# Nanobody design against an mRNA interferase from Bacillota

Target mRNA interferase: MKRGEVYLADLSPVQGSEQGGKRPVVIIQNNVGNRHSPTVIVAAITGKINKAKIPTHVEISKEAYKLDMDSVILLEQIRTVDKTRLQEKLTYLDEDKMREVNEALKVSLELEPKKKRKKNKTNRK

Starting nanobody, numbered sequentially along the chain: QVQLQESGGGLVQAGGSLRLTCALSERTDSIDLLGWFRQPPGKEREFVASLTVGSGVTHYTDSVKGRFTISRDNAENTLYLQMNSLKTEDTAVYYCAAFNYGLRAGEEEKEYWGQGTQVTVSS

The predicted pose of the binder on its target:
């Protein structure tokens, strides 16, 4: 299991009203954790049904990734799951797509500061 | 099935404030994300703000950050957009939206949109 791989995950209810059923997920955990941890961090994938862009979403085409339908990765729908919930590997995301995932994750987790849009006062040049 | 109805749009001077309201009529479907979108004249519909159901986490497009606030009244089944320090660039038709991502067994991916409410900001 490596970061950027897409698996079919069995998310059947274990704790009440949590998300369940089988659906695609993408691994977003670092590969040291993927190798040594019994758990992985994943983002949910659903069918694409709107045309408006949401900054925590990354679109993936069915043709480029051999999926049943155009889909969207939901970087605001992340969770830690036991590796035993991951079933078959469906596909993997290339480096360009993973850069989009990384940017959406930064938005979702507020990892980049958004203060100060002014240039440095030493605007020397 | 979910039906959405926006209200609270209108004409306002730059620097002014408006509060948009979105009434959701039904709850038979689970909703994963609530959002506000806008369509400026001659442009495509664009993201404004979202609220993730459950966690309550909000996100905003950069141009409205610090000026707009998305909020929810779960008891009244109502979504709000408080818009302060309005600019002429905020002129658009504003839409509320609700998304079911089909993440629970027996549910299908669905999105629901209101009809839109016009917001016009004059200088």
């Amino acid at each position: 299991m490596k970061r950027g791989e897409v698996y079919l995950a069995d998310l059947s209810p274990v704790q009440g009203s949590e998300q369940g059923g089988k659906r695609p997920v993408v691994i977003i955990q670092n590969n040291v954790g993927n190798r040594h941890s019994p758990t992985v961090i994943v983002a949910a994938i659903t069918g694409k049904i709107n045309k408006a862009k949401i900054p925590t979403h990354v679109e993936i085409s069915k043709e480029a990734y051999k999926l049943d339908m155009d889909s969207v990765i939901l970087l605001e729908q992340i969770r830690t799951v036991d590796k035993t919930r991951l079933q078959e590997k469906l596909t993997y995301l290339d480096e360009d797509k993973m850069r989009e995932v990384n940017e959406a994750l930064k938005v979702s987790l507020e990892l980049e500061p958004k203060k100060k849009r002014k240039k440095n006062k030493t605007n020397r040049k | 099935q979910v039906q959405l109805q926006e209200s609270g749009g209108g004409l306002v001077q730059a620097g002014g404030s408006l509060r948009l309201t979105c009434a959701l009529s039904e709850r038979t479907d689970s909703i994963d994300l609530l959002g506000w979108f806008r369509q400026p004249p001659g442009k495509e519909r664009e993201f404004v703000a979202s609220l993730t159901v459950g966690s309550g986490v909000t996100h905003y497009t950069d141009s409205v950050k610090g000026r707009f606030t998305i909020s929810r009244d779960n008891a009244e089944n109502t979504l709000y957009l408080q818009m302060n320090s309005l600019k002429t660039e905020d002129t658009a038709v504003y839409y509320c939206a609700a998304f079911n991502y089909g993440l629970r067994a027996g549910e299908e991916e669905k999105e629901y949109w209101g009809q839109g409410t016009q917001v016009t900001v004059s200088s």

The structures and binding outcomes here are predictions, with no experimental measurements behind them.

1. In the modelled complex, the Lys110Val and Glu111Leu variant bound far less favorably than the starting design, which remained the reference. In the binder's CDR3, Lys110 had only grazed target Ile49, while Glu111 had rested against target Ile49 and Asn50 and hydrogen-bonded to the Asn50 backbone. A leucine side chain cannot make that bond, but the variant could not be placed reliably on the target, so neither edit could be singled out.

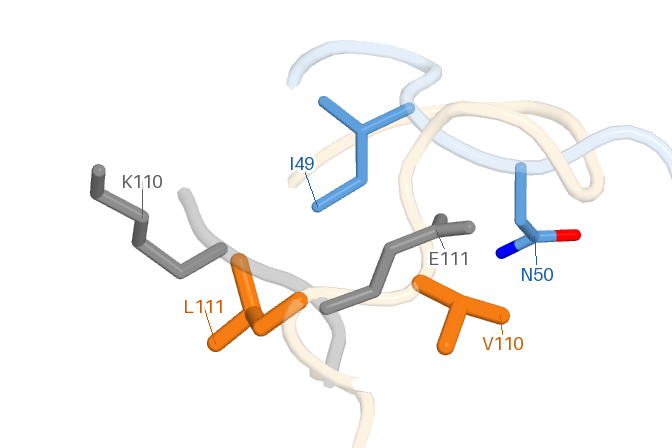
Lys110Val and Glu111Leu laid onto the earlier pose, with old side chains gray, new ones orange, and target Ile49 and Asn50 blue. Only one of the repeated predictions is pictured each time, with dashes for its possible hydrogen bonds; the description keeps to bonds found in a majority of the models.

2. Once Leu103Ile and Glu109Ser were introduced into CDR3, the binder was predicted to be neither tighter nor weaker, and the reference stayed. Leu103 had packed against target Arg23 and Gln77, whereas isoleucine only brushed Arg23. Serine still touched target Gly47 but gave up the glutamate's hydrogen bonds to target Thr46 and the Gly47 backbone. New packing elsewhere, including binder Tyr101 against target Glu76, may have offset these losses.

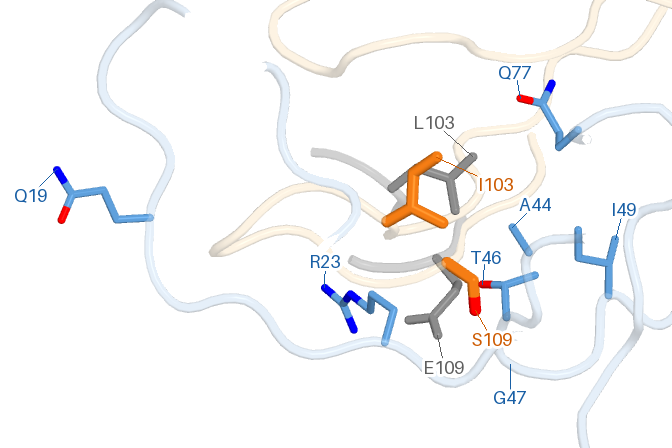
Leu103Ile and Glu109Ser with target Arg23, Thr46, Gly47 and Gln77.

3. Phe99Asp with Leu103Gln weakened predicted binding. In CDR3, position 99 traded aromatic packing against target Asn50 and Ile54 for a salt bridge to target Lys51, while Gln103 made only glancing contact around target Arg23. The binder also shifted on the target. The salt bridge apparently did not make up for replacing two hydrophobic side chains with polar ones.

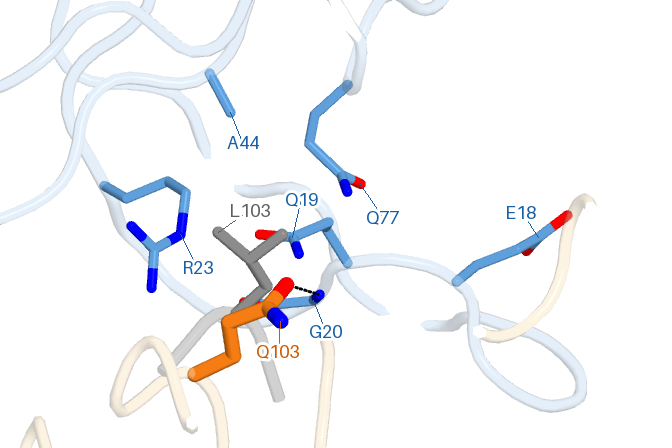
Leu103Gln with target Gly20, Arg23, Ala44 and Gln77.

4. With Leu103Ile and Glu109Lys, computed binding went up, and this variant became the reference. Ile103 sat against target Ala44 and Gln77. Lys109 kept the contact with target Gly47 and replaced the glutamate's hydrogen bonds with one to the backbone of target Lys48. The variant differed from that of step 2 only at position 109, so lysine was favored over serine, plausibly because its long side chain could reach a backbone carbonyl.

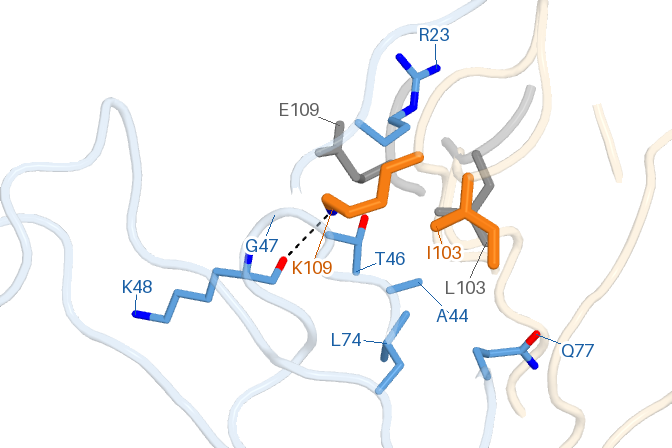
Leu103Ile and Glu109Lys with target Ala44, Gly47, Lys48 and Gln77.

5. Versus the reference, Ile103Val was predicted to bind far worse. Valine is only one carbon smaller than the isoleucine that had contacted target Ala44 and Gln77, yet no dependable binding arrangement emerged. This single edit suggested that position 103 needed enough length to reach that surface, and that hydrophobic character alone was insufficient.

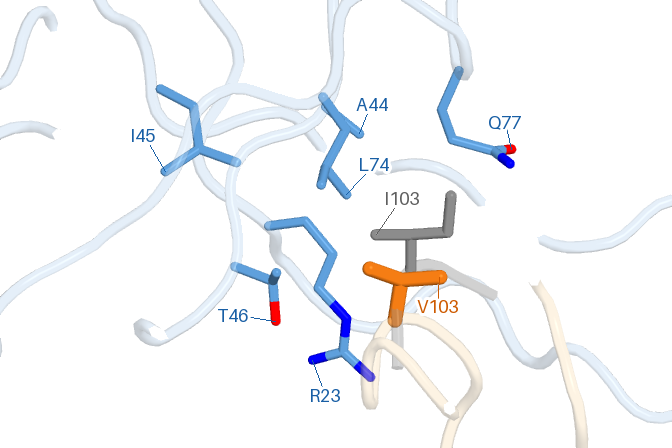
Ile103Val with target Arg23, Ala44, Leu74 and Gln77.

6. The Tyr101Gly and Ile103Leu variant bound far less favorably in the predictions and had no well-defined position on the target. Tyr101, in CDR3, had lain against target Thr46, Ile49, His57, Leu74, Glu76 and Gln77, with hydrogen bonds to His57 and Glu76. Glycine removed that whole side chain and added flexibility. It was the likelier cause, since the starting design had accommodated Leu103.

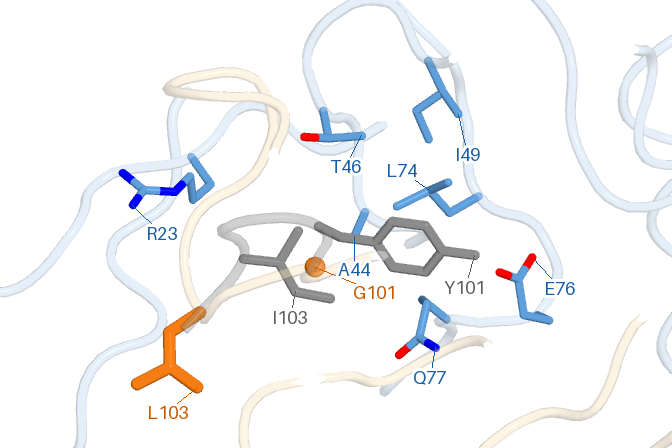
Tyr101Gly and Ile103Leu laid onto the earlier pose, with target Ala44, Thr46, Leu74 and Glu76.

7. Once Tyr101His and Ile103Trp were introduced, the nanobody became a much weaker binder in the model, with no trustworthy placement. Histidine offered a smaller, more polar ring where tyrosine had spanned target His57, Leu74 and Glu76, and tryptophan added considerable bulk where isoleucine had met target Ala44. Lost packing, crowding or both could have been responsible.

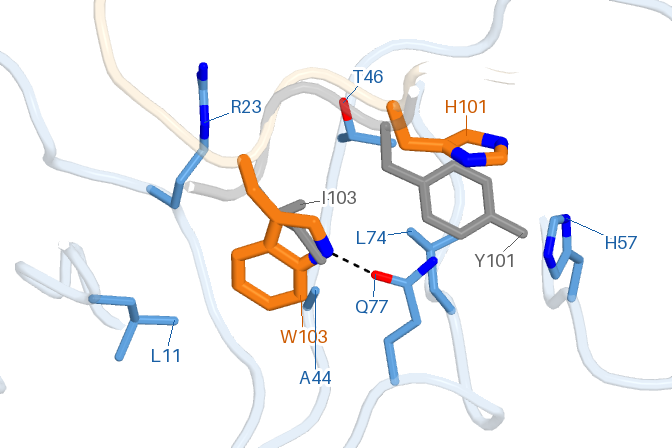
Tyr101His and Ile103Trp with target Arg23, Ala44, His57 and Leu74.

8. Tyr101Arg with Lys109Arg greatly weakened predicted binding and left the geometry of the complex uncertain. Arginine at 101 put a flexible, charged group in place of a ring that had contacted hydrophobic target Ile49 and Leu74. At 109 it preserved the charge but reshaped the group that had bonded to the target Lys48 backbone. The two effects could not be separated.

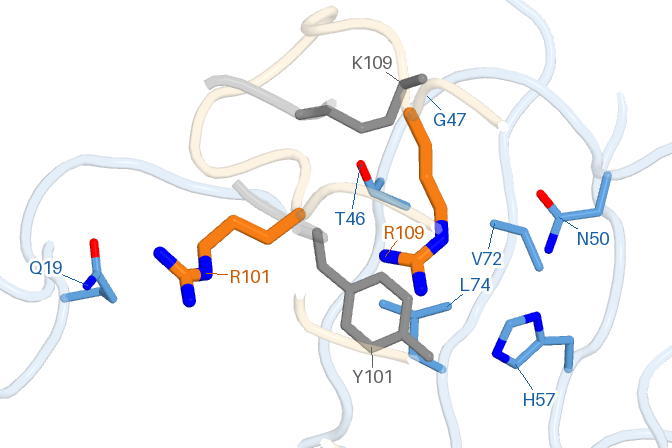
Tyr101Arg and Lys109Arg with target Thr46, Gly47, His57 and Leu74.

9. When Tyr101Leu and Glu111Asp were made, modelled binding went down. Leu101 retained the backbone hydrogen bond to target Thr46 and the packing against target Leu74 and Gln77, but lost the tyrosine's bonds to target His57 and Glu76. Asp111 still touched target Ile49 but no longer bonded to the target Asn50 backbone, probably because it was too short. Either loss might have contributed.

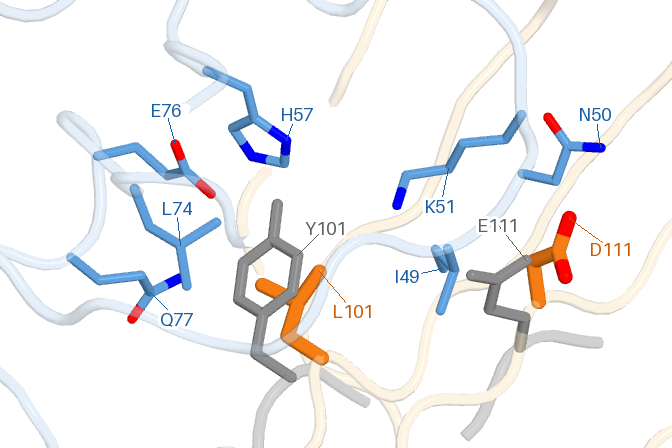
Tyr101Leu and Glu111Asp with target Ile49, Asn50, His57, Leu74 and Glu76.

10. Compared with the reference, Glu111Leu alone was predicted to bind worse. Leucine lay against target Ile49 and Asn50, but the hydrogen bond to the Asn50 backbone disappeared, as did the one from binder Lys109 to target Lys48. Hydrophobic contact seemed a poor substitute for polar bonds to this target loop. The drop was smaller than in step 1, although the references differed.

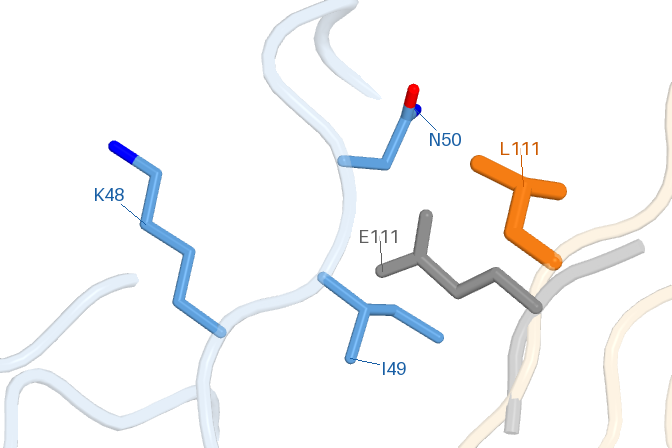
Glu111Leu with target Lys48, Ile49 and Asn50.

11. In the computed complex, the Leu33Asp variant bound less favorably than the reference. Leu33, in CDR1, had lightly touched target Ile54 and Glu76, and aspartate placed a negative charge beside that glutamate. Binder Tyr101 also lost its hydrogen bond and packing with target Glu76, consistent with charge repulsion disturbing the neighboring contacts.

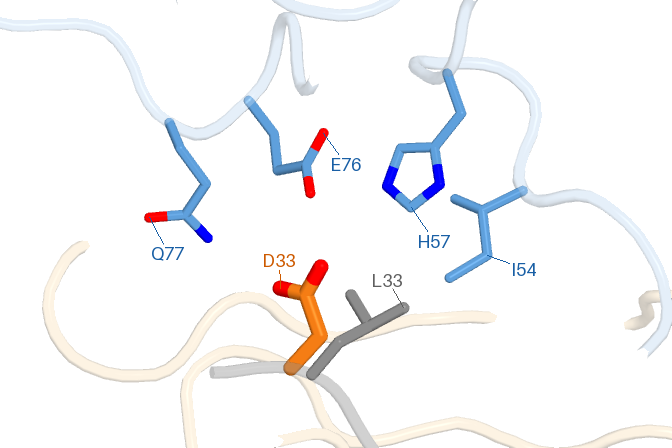
Leu33Asp with target Ile54, His57, Glu76 and Gln77.

12. With Tyr101Phe and Lys109Glu in place, the binder was expected to be far weaker, and no reliable complex was obtained. Phenylalanine kept the ring but lacked the hydroxyl for bonding to target His57 and Glu76. Glutamate reversed the charge at 109 and could not donate the lysine's hydrogen bond to the target Lys48 backbone. The starting design had tolerated Glu109, which cast some suspicion on the missing hydroxyl without isolating it.

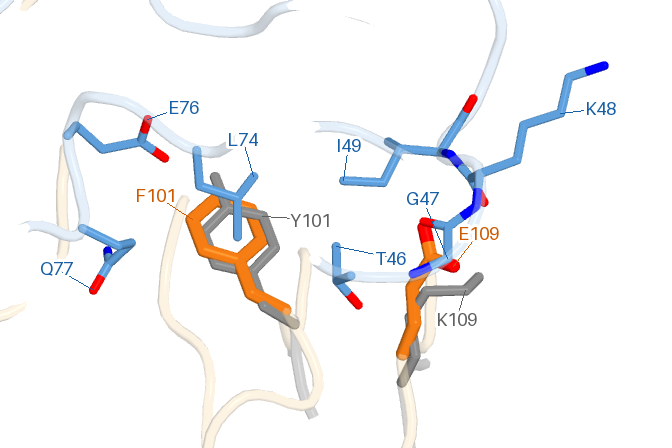
Tyr101Phe and Lys109Glu laid onto the earlier pose, with target Gly47, Lys48, Leu74 and Glu76.

13. His59Val strengthened predicted binding and was carried into the reference. In CDR2, His59 had contacted target Thr56 and Val107 and hydrogen-bonded to the Val107 backbone. Valine gave up that bond and settled against target Pro55 and Thr56, while binder Leu33 gained packing with target Glu76. A compact nonpolar side chain appeared to suit the surface around the proline better than histidine did.

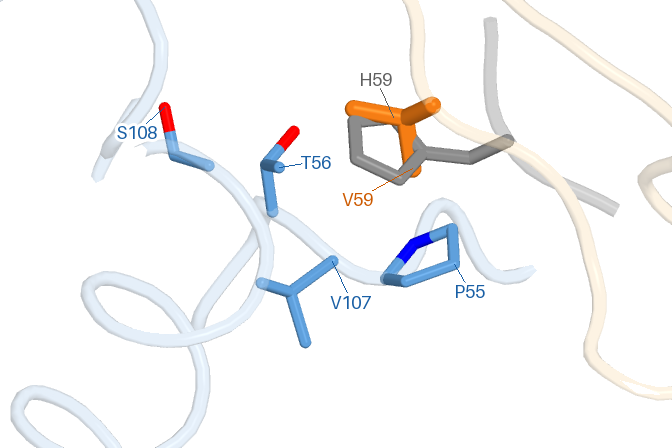
His59Val with target Pro55, Thr56, Val107 and Ser108.

14. After Leu33Ile and Phe99Trp were made, computed binding fell sharply. Ile33 maintained the contact with target Glu76, and Trp99 pressed against target Ile54, which phenylalanine had only skimmed. The losses lay nearby: binder Tyr101 no longer bonded to target Glu76 or packed against target Gln77, and binder Ile103 left target Ala44. The larger ring or the altered branching may have displaced this part of CDR3.

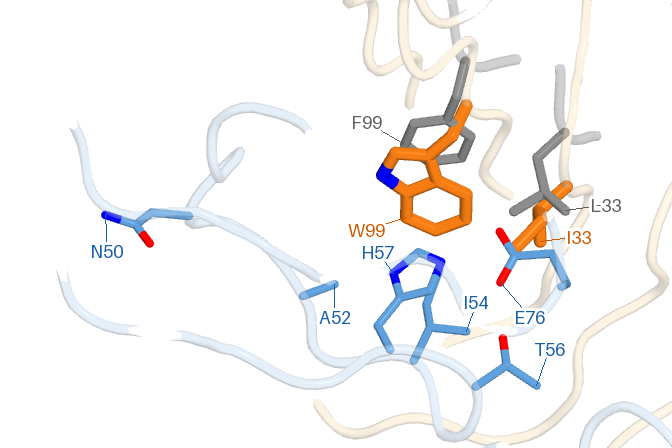
Leu33Ile and Phe99Trp with target Asn50, Ile54, His57 and Glu76.

15. Versus the reference, Val57Ile with Tyr101Arg was predicted to bind far worse, and the variant found no convincing position on the target. Val57, in CDR2, had made only marginal contact with target Ser108, whereas Tyr101 had been central to the interface. Together with step 8, this pointed to arginine being poorly suited to position 101, although it was never tested alone.

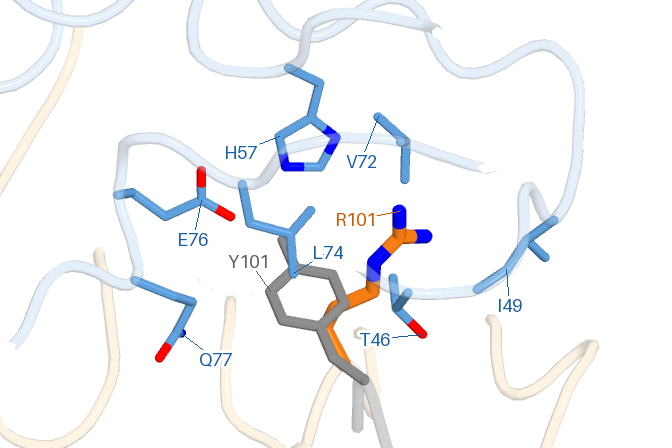
Tyr101Arg with target Thr46, His57, Leu74, Glu76 and Gln77.

16. The Gly106Pro variant bound about as favorably as the reference in the model and was not kept. Gly106, in CDR3, had grazed target Glu18, and the more rigid proline made no lasting contact. The binder shifted, losing the bonds from its Tyr101 to target His57 and Glu76 but gaining packing against target Ile49, Ala52 and Ile54. These changes may have roughly cancelled.

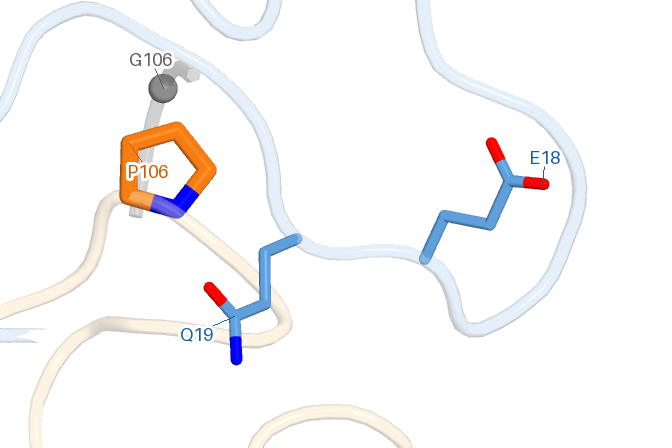
Gly106Pro with target Glu18 and Gln19.

17. Once Phe99Leu and Ile103Leu were introduced, the nanobody became a tighter predicted binder and the new reference. Leu99, like the phenylalanine before it, touched the target only lightly. The restored Leu103 packed against target Arg23 and Ala44 and bonded to Arg23 through its own backbone, while binder Glu107 lost such a bond. Binder Glu111 gained a hydrogen bond to the target Lys51 backbone, and framework Trp113 met target Ala52. The pair may have seated CDR3 better, but neither edit could be credited alone.

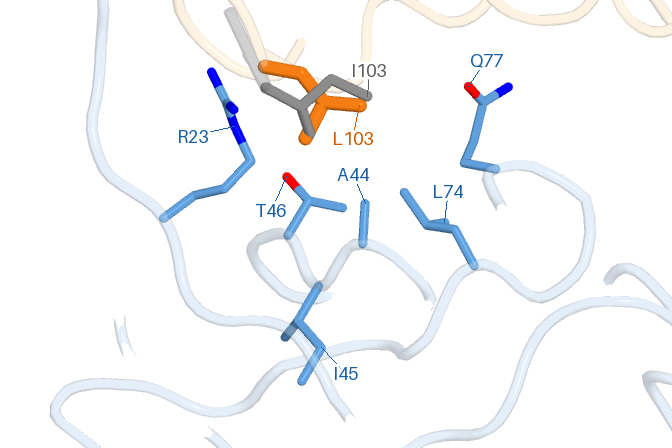
Ile103Leu with target Arg23, Ala44, Leu74 and Gln77.

18. Tyr101Leu with Glu108Asp left predicted binding essentially unchanged, and the reference stayed. Neither acidic residue at CDR3 position 108 made steady contact. As in step 9, Leu101 kept the backbone bond to target Thr46 and the packing against target Leu74 and Gln77, while losing the tyrosine's side-chain bonds. This time binder Leu99 gained packing with target Ile49, and binder Leu103 gained contact with target Leu74 and a backbone bond to target Gly20, which may have compensated.

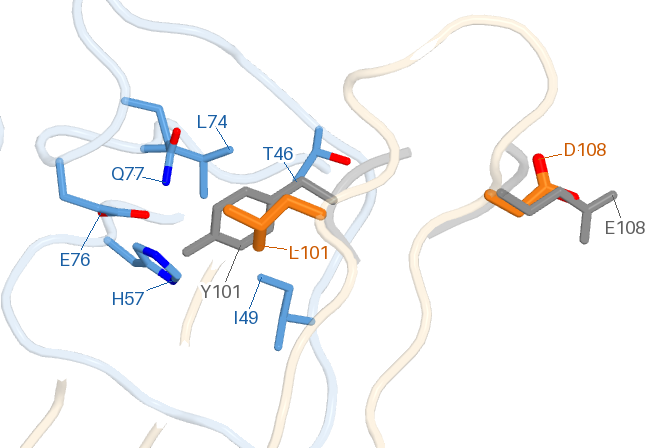
Tyr101Leu and Glu108Asp with target Thr46, Ile49, Leu74 and Gln77.

The best design came from step 17 and was predicted to bind far better than the start. It carried His59Val, Phe99Leu and Glu109Lys, with position 103 back at its original leucine.

Final nanobody: QVQLQESGGGLVQAGGSLRLTCALSERTDSIDLLGWFRQPPGKEREFVASLTVGSGVTVYTDSVKGRFTISRDNAENTLYLQMNSLKTEDTAVYYCAALNYGLRAGEEKKEYWGQGTQVTVSS

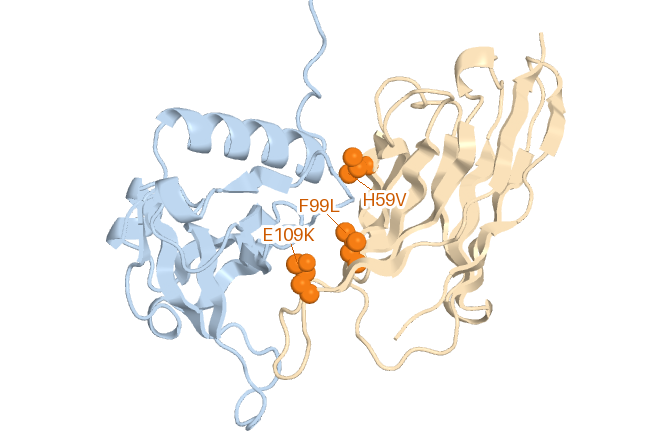
The final complex, with the target pale blue, the binder pale orange and the side chains that differ from the start as orange spheres.

The predictions favored an interface carried mainly by CDR3. At its center, binder Tyr101 combined broad packing with hydrogen bonds to target Thr46, His57 and Glu76. Leucine was tolerated there in one setting, so the tyrosine's side-chain bonds were not always required. Binder position 103 did best with leucine or isoleucine near target Arg23 and Ala44. Along the target loop from Gly47 to Lys51, the preference was for long polar side chains able to reach the backbone, supplied by binder Lys109 and Glu111.

Around this core, the best models had moderately sized nonpolar residues in the binder: Leu33, Val59 and Leu99. Framework Phe37, Phe47 and Trp113 covered target Lys51, Ala52, Ile54 and Pro55, although no alternatives to them were tried.

Single edits to the binder argued against shortening position 103 to valine, replacing Glu111 with leucine, or placing a negative charge at 33 beside target Glu76. With less certainty, because the edits came in pairs, the predictions also disfavored glycine, histidine, arginine or phenylalanine at 101, aspartate or tryptophan at 99, and glutamine or tryptophan at 103.